# Mutations in a minibinder against a Bacillales phospholipase

The surface this binder covers on its target, a phospholipase from Bacillales, is mostly a helical stretch with leucine, phenylalanine and methionine along the middle and arginines toward either end. A few loop residues lie alongside. The 78-residue minibinder lays its first and third helices against this patch.

Target sequence: MATSEERGLPSCIFPGYKYCGPNCSGPGAPTNSVDNCCRKHDHCLERGGSPCKCDTNFINCLRSKMDPHTLMGRQAALMYGFMKMRIMRTCGGSNSSQNEKRRFW

Starting binder: QMTKADIELWDLVVRKFREIIRELEEGGNIKKVVRMLRRLIRKTKRHAREHGATAQVTENFLGLIRALLKEYEEAAAQ

The predicted pose of the binder on its target:
Amino acid sequence: MATSEERGLPSCIFPGYKYCGPNCSGPGAPTNSVDNCCRKHDHCLERGGSPCKCDTNFINCLRSKMDPHTLMGRQAALMYGFMKMRIMRTCGGSNSSQNEKRRFW
Amino acid sequence: QMTKADIELWDLVVRKFREIIRELEEGGNIKKVVRMLRRLIRKTKRHAREHGATAQVTENFLGLIRALLKEYEEAAAQ
Repeated sequence: MATSEERGLPSCIFPGYKYCGPNCSGPGAPTNSVDNCCRKHDHCLERGGSPCKCDTNFINCLRSKMDPHTLMGRQAALMYGFMKMRIMRTCGGSNSSQNEKRRFW
Repeated sequence: QMTKADIELWDLVVRKFREIIRELEEGGNIKKVVRMLRRLIRKTKRHAREHGATAQVTENFLGLIRALLKEYEEAAAQ
């Protein structure tokens, strides 16, 4: 038994965060300003926003918070890079998803 | 509290993400991006092993890189 693929759905991608990750939706106040970017992204998608617009807003929220000298700033930089590669598929990449709600978080 | 090794791994992954993004912006060669992501997984594992990065930090990075790899492999297979 016990194969590597049995690890199921991930939780929040960083310890202590409440809104960043596919099964990470609160409750409560966001842990910091970067977590709040994730919360706003979750709300954008929940309100029916287009994935491209929601992802773009998310990246813009993260950009001002990137900082190589703090843990929060490094977390922002990592998510920025990750989401930037996702946005290239949701806003202008070939093989784009249908007009359905395809969300990483 | 992040260790020095964790910080170095963090910086490595962010820099490599920037390199892959530049590749996508310059030509969008999906198969090359797949190869770059696979190489990044190996680099991440090697760095963590050689420098003693924290297991949780390492697993978080590998999880993100593997998620991207899966998406780009699917795109390449079309």

All structures and binding changes described here are computed predictions, with nothing measured at the bench. Each candidate is built on the baseline, meaning the best design so far. Mutated residues always belong to the binder, and their contact partners to the target.

## 1. Positions 64 and 67

This candidate has glycine in place of Leu64 and glutamine in place of Ala67, both in helix 3. The leucine rests on the target's Leu78 and Phe82, while the alanine grazes Phe104. With both mutations introduced, predicted affinity falls.

Gly64 only brushes Phe82 and Trp105, and Gln67 makes faint contact with Arg86 and Trp105. Lost hydrophobic packing and glycine's flexibility are plausible causes, though the two mutations cannot be separated.

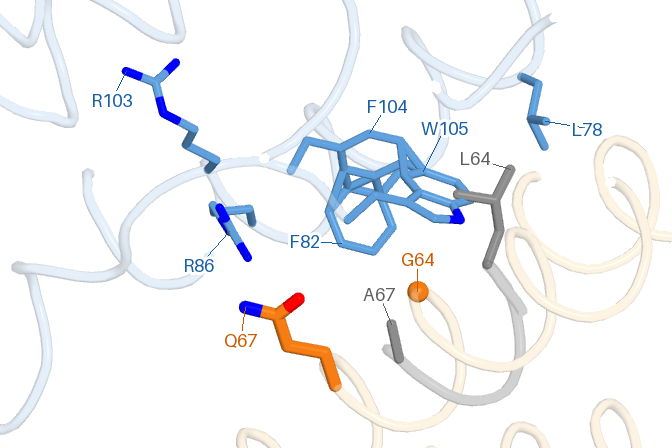
Glycine in place of Leu64 and glutamine in place of Ala67 near the target's Leu78, Phe82 and Trp105, with old side chains gray, new ones orange and target residues blue. Here and below, any dashes link polar atoms that lie close in one sampled model; the text counts only contacts that most of the models share.

## 2. Position 24

Histidine goes in place of Leu24, a helix 1 residue lying against the target's Met88. This variant's modelled affinity is lower than the baseline's.

His24 still meets Met88, but a polar ring probably suits methionine less well than leucine does. Farther away, the binder's Trp10 loses the target's Phe14.

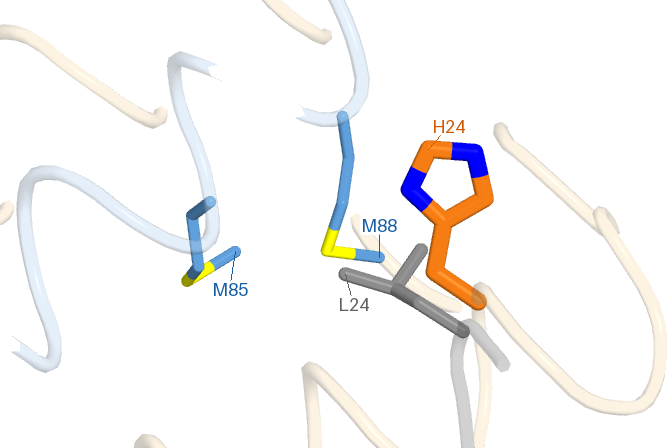
Histidine in place of Leu24, beside the target's Met85 and Met88.

## 3. Positions 68 and 78

Here we have tyrosine in place of Leu68 and methionine in place of Gln78. Leu68, in helix 3, nestles among the target's Phe82, Met85 and Arg86, while the terminal glutamine has no lasting partner. This binder is predicted to bind far more weakly than the baseline.

No reliable bound arrangement emerges, so there are no new contacts to read. Tyrosine may be too bulky for the leucine's space.

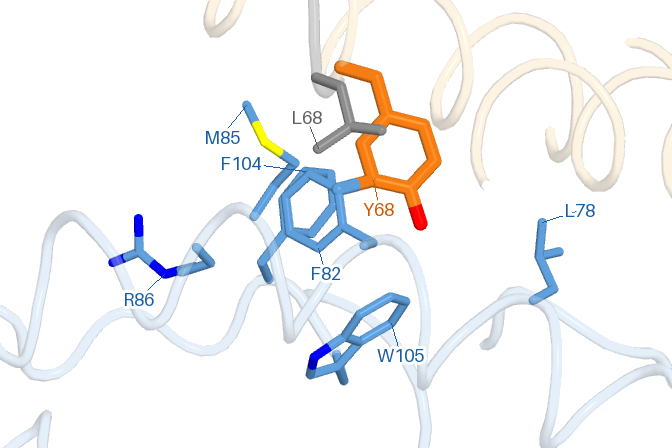
Tyrosine in place of Leu68, with the target's Phe82, Met85 and Arg86.

## 4. Positions 68 and 75

Glutamine in place of Leu68 alters the same contact with Phe82, Met85 and Arg86. It comes with leucine in place of Ala75, which just reaches the target's Arg89. The variant is expected to associate much less readily than the baseline.

Again the binder cannot be placed with confidence. Both candidates suggest that position 68 prefers a medium-sized nonpolar side chain, although neither changes it alone.

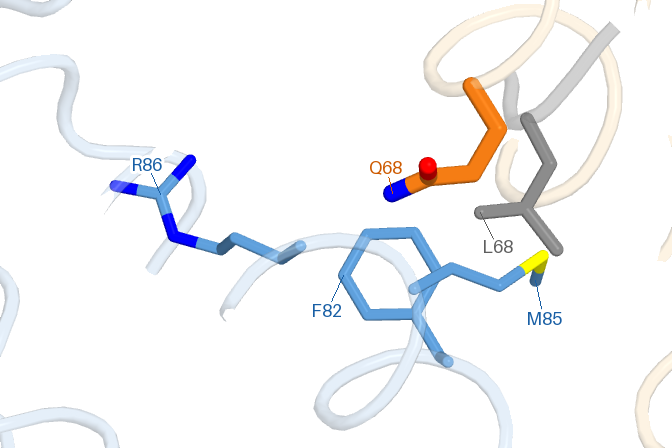
Glutamine in place of Leu68, with the target's Phe82, Met85 and Arg86.

## 5. Positions 1 and 7

The mutations are leucine in place of Gln1, which has no stable target contact, and valine in place of Ile7, which skims the target's Arg74 from helix 1. Relative to the baseline, the pair strengthens the predicted association, and both are carried forward.

The contacts do not explain the gain. Leu1 remains free, Val7 still skims Arg74, and the binder's Leu68 even loses its packing against Arg86.

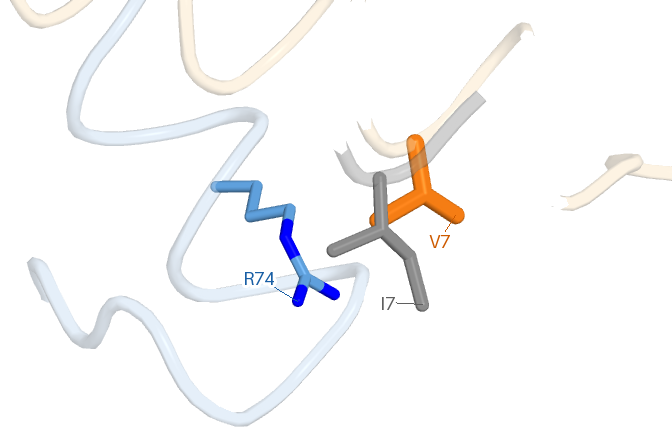
Valine in place of Ile7, near the target's Arg74.

## 6. Position 17

Valine goes in place of Phe17, whose ring extends from helix 1 over the target's Leu78, Gly81, Phe82 and Met85. With this mutation, computed affinity drops sharply.

Val17 keeps the other partners but falls short of Leu78. Since Gly81 has no side chain, it probably leaves a hollow that a ring fills much better than valine can.

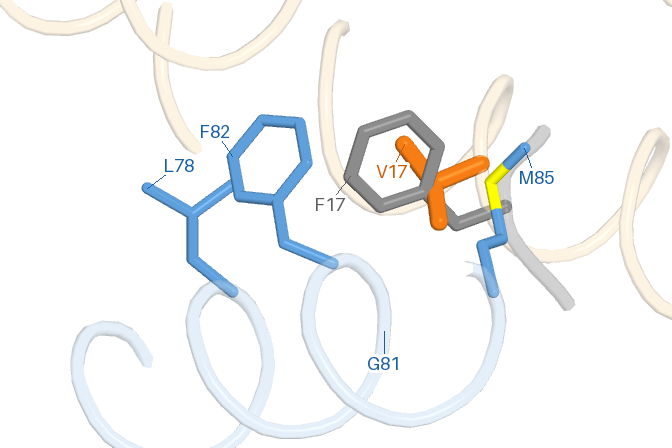
Valine in place of Phe17, facing the target's Leu78, Gly81, Phe82 and Met85.

## 7. Positions 24 and 64

This candidate combines arginine in place of Leu24, the partner of the target's Met88, with phenylalanine in place of Leu64, which now contacts Ile13, Leu78 and Phe82. Its predicted affinity is far below the baseline's.

Arg24 stays on Met88. Phe64 keeps Ile13 and Phe82 but trades Leu78 for Pro22, Phe104 and Trp105. Touching more residues need not mean fitting better: the ring's bulk, the charge beside methionine, or both could be responsible.

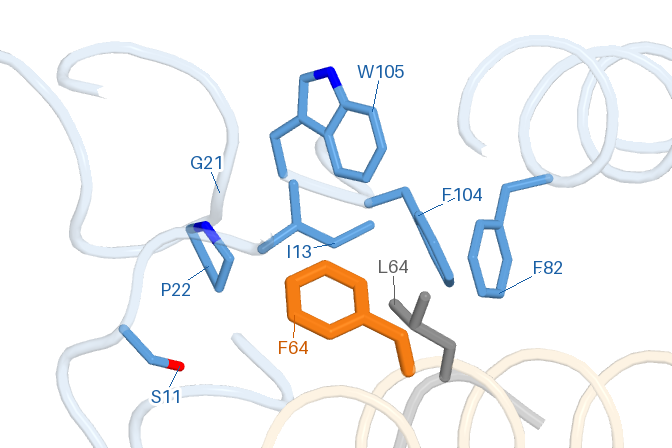
Phenylalanine in place of Leu64, among the target's Ile13, Pro22, Phe82, Phe104 and Trp105.

## 8. Position 71

Glutamine goes in place of Glu71, which forms a salt bridge from helix 3 to the target's Arg86. This binder is modelled as binding much more weakly than the baseline.

Gln71 lies against Arg89 instead, and the bridge is gone. Because the two side chains are nearly the same size, the missing negative charge is the likely cause.

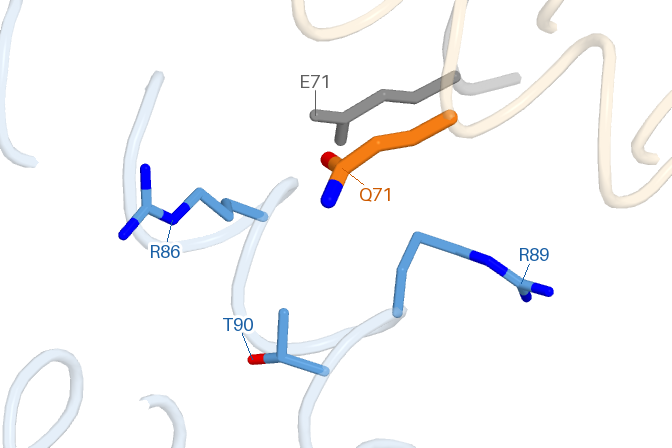
Glutamine in place of Glu71, near the target's Arg86 and Arg89.

## 9. Position 71

Lysine in place of Glu71 reverses the charge facing the target's Arg86. The variant is predicted to associate far less readily than the baseline.

Lys71 makes no salt bridge and scarcely reaches Arg89. The neighbouring arginines probably repel it, which again points to a preference for an acid here.

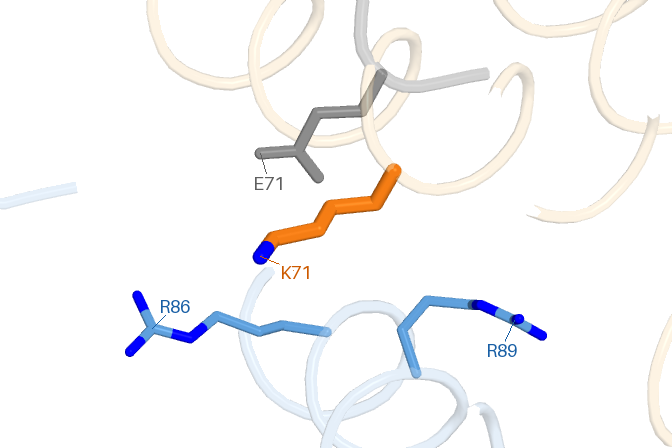
Lysine in place of Glu71, near the target's Arg86 and Arg89.

## 10. Position 61

Methionine goes in place of Phe61, a helix 3 residue resting on the target's Leu78. Relative to the baseline, this greatly strengthens the modelled association, and the mutation is kept.

Met61 also rests on Leu78, while contacts shift around it. The binder's Asn60 gains a hydrogen bond to the backbone of Cys12, and its Trp10 exchanges Arg74 for Pro15 and Leu71. Its Phe17 and Leu64 come off Leu78. A flexible methionine may let the helices settle more comfortably than a rigid ring allows.

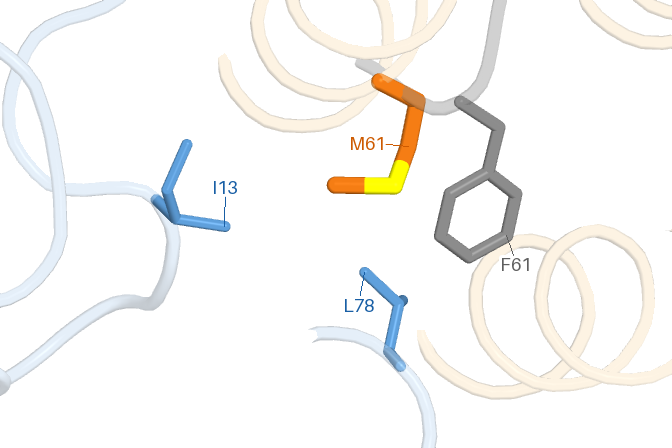
Methionine in place of Phe61, with the target's Ile13 and Leu78.

## 11. Positions 24 and 72

Tyrosine in place of Leu24, on the target's Met88, accompanies isoleucine in place of Tyr72. From helix 3, Tyr72 contacts Met85 and Arg89 and hydrogen-bonds to the Met85 backbone. With these introduced, predicted affinity falls steeply.

Both new side chains sit on Met88, the binder shifts, and its Asn60 loses the bond to Cys12. Isoleucine cannot replace the tyrosine's hydrogen bond, which may matter, though added bulk at position 24 could too.

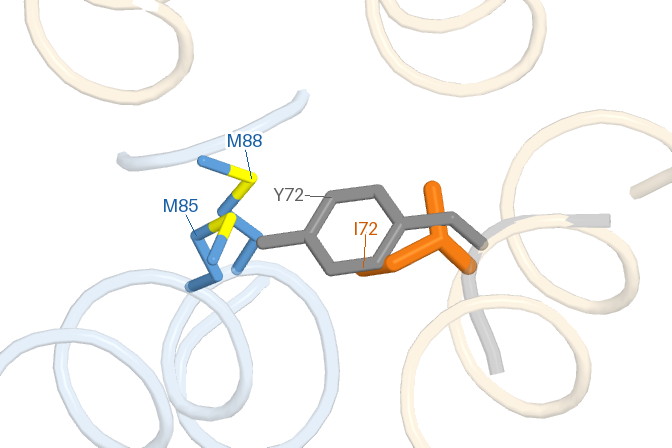
Isoleucine in place of Tyr72 near the target's Met85 and Met88, with the old binder overlaid on the new pose.

## 12. Position 1

Asparagine goes in place of Leu1, which has no persistent contact with the target. Computed affinity is similar to that of the baseline, which stays unchanged.

Asn1 finds no partner either, so polarity at this loose end seems to matter little.

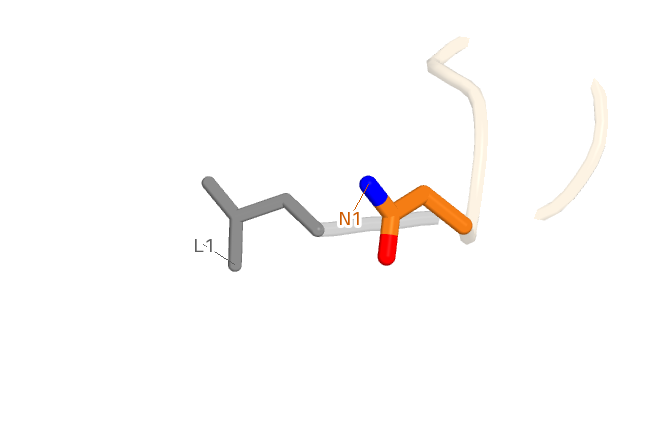
Asparagine in place of Leu1, with the old binder overlaid on the new pose and no target residue close enough to draw.

## 13. Positions 68 and 71

This candidate has proline in place of Leu68, which contacts the target's Phe82, Met85 and Arg86, and glutamine in place of Glu71, which pairs with Arg86. It is expected to bind more weakly than the baseline.

Pro68 retains Phe82 and Met85 and Gln71 moves to Arg89, so both let go of Arg86. That loss probably hurts, as may proline's strain on the helix. The contacts do not explain why the penalty is smaller than for Gln71 alone on the earlier baseline.

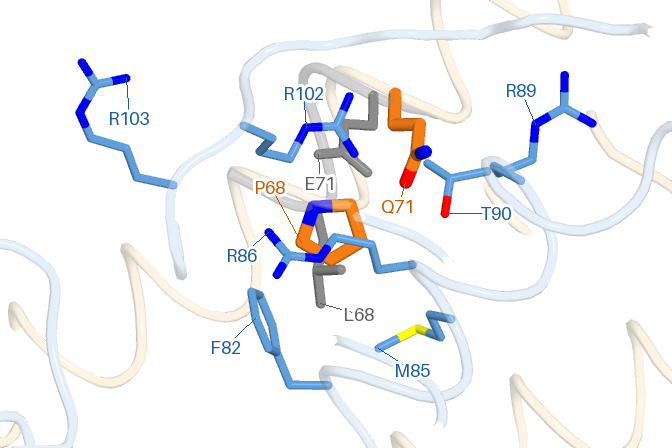
Proline in place of Leu68 and glutamine in place of Glu71, with the target's Phe82, Met85, Arg86 and Arg89.

## 14. Position 11

Glutamate in place of Asp11 lengthens the helix 1 acid that bridges to the target's Arg74. The variant is predicted to associate less readily than the baseline.

Glu11 keeps the bridge and adds packing against Arg74, but the binder's Met2 leaves Leu71 and its Asn60 loses the bond to Cys12. The extra length may nudge this end of the interface out of position.

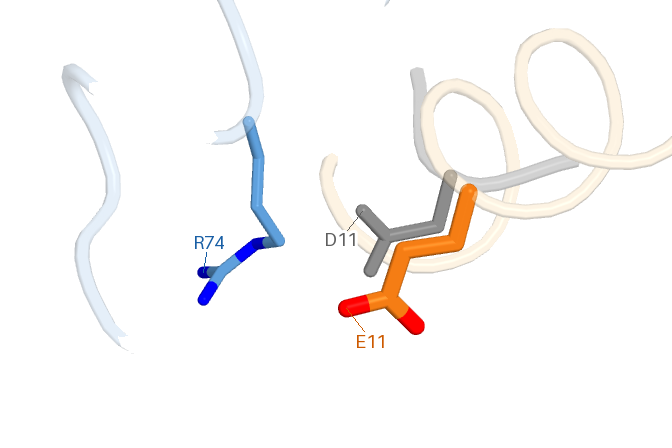
Glutamate in place of Asp11, beside the target's Arg74.

## 15. Positions 56 and 71

Helix 3 receives glutamate in place of Gln56, which grazes the target's Ser11 and Cys12, and aspartate in place of Glu71, the partner of Arg86. The pair leaves the predicted association about the same, and neither is carried forward.

Glu56 just brushes Cys12. Asp71 gives up packing against Arg86 but preserves the salt bridge, suggesting that charge counts for more than length here.

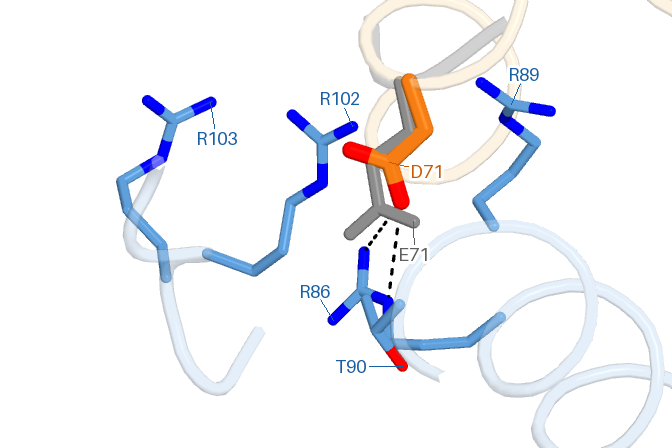
Aspartate in place of Glu71, near the target's Arg86 and Arg89.

## 16. Positions 24 and 70

Lysine in place of Leu24, against the target's Met88, comes with methionine in place of Lys70, a helix 3 residue without a regular partner. Modelled affinity is lower than the baseline's.

Lys24 keeps Met88 and Met70 stays free, while the binder's Glu25 gains a salt bridge to Lys84. That bridge apparently cannot offset the cost, which may come from putting a charge beside methionine.

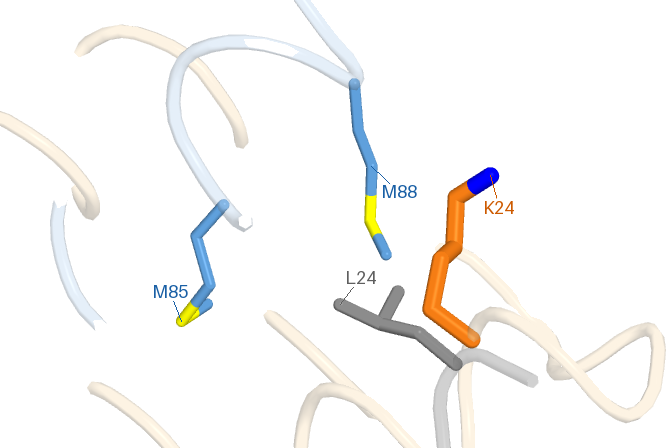
Lysine in place of Leu24, beside the target's Met85 and Met88.

## 17. Positions 17 and 60

Alanine goes in place of Phe17, which covers the target's Gly81, Phe82 and Met85, and isoleucine in place of Asn60. From helix 3, Asn60 touches Pro10 and Ile13 and hydrogen-bonds to the backbone of Cys12 and Ile13. With both introduced, predicted affinity falls a long way.

Ala17 hardly reaches Met85, and Ile60 keeps only packing against Ile13. Losing the ring and losing the hydrogen bonds could each contribute.

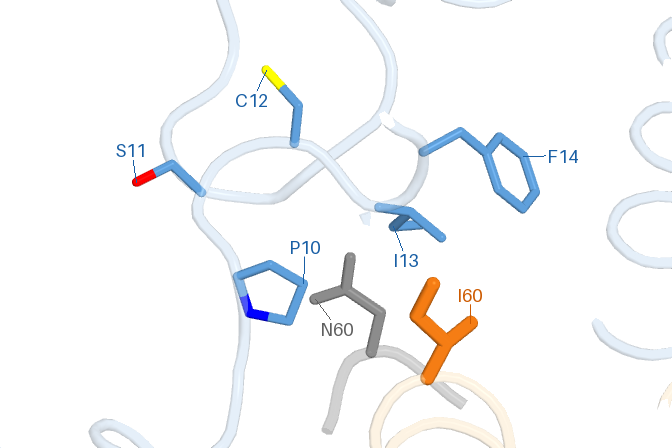
Isoleucine in place of Asn60, against the target's loop from Pro10 to Phe14.

## The resulting design and what the target wants

The best design is candidate 10, with leucine in place of Gln1, valine in place of Ile7 and methionine in place of Phe61. It is predicted to bind far better than the start, through a confidently modelled interface.

Final sequence: LMTKADVELWDLVVRKFREIIRELEEGGNIKKVVRMLRRLIRKTKRHAREHGATAQVTENMLGLIRALLKEYEEAAAQ

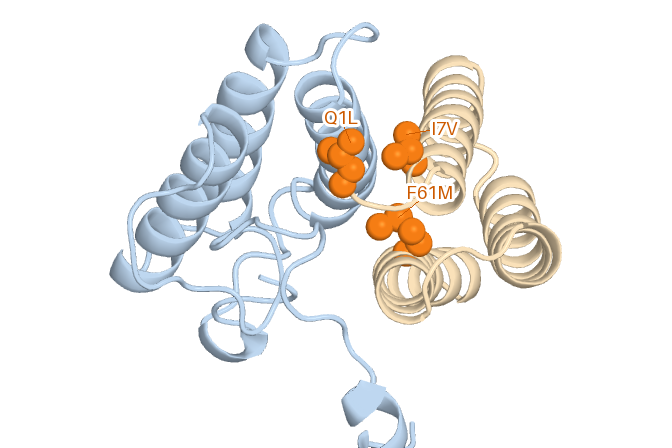
The whole final complex, with the target pale blue, the binder pale orange and the side chains that differ from the start as orange spheres.

The predictions favor a fitted hydrophobic face along the target's helix. On the binder, that means a ring at 17 over Gly81, methionine rather than phenylalanine at 61 against Leu78, and leucine at 24 against Met88. Leucines at 64 and 68 also look preferred, though that evidence comes from paired mutations. The binder's Trp10 makes broad contacts but is never varied.

At the ends of this face, the predictions favor acids opposite the target's arginines: aspartate at 11 for Arg74, and glutamate or aspartate at 71 for Arg86. The binder's Asn60 and Tyr72 hydrogen-bond to the target's backbone and seem worth keeping. The changes to avoid, on these predictions, are shrinking position 17, neutralizing or reversing the charge at 71, putting polar groups at 24, and probably straying far from leucine's size and character at 64 or 68.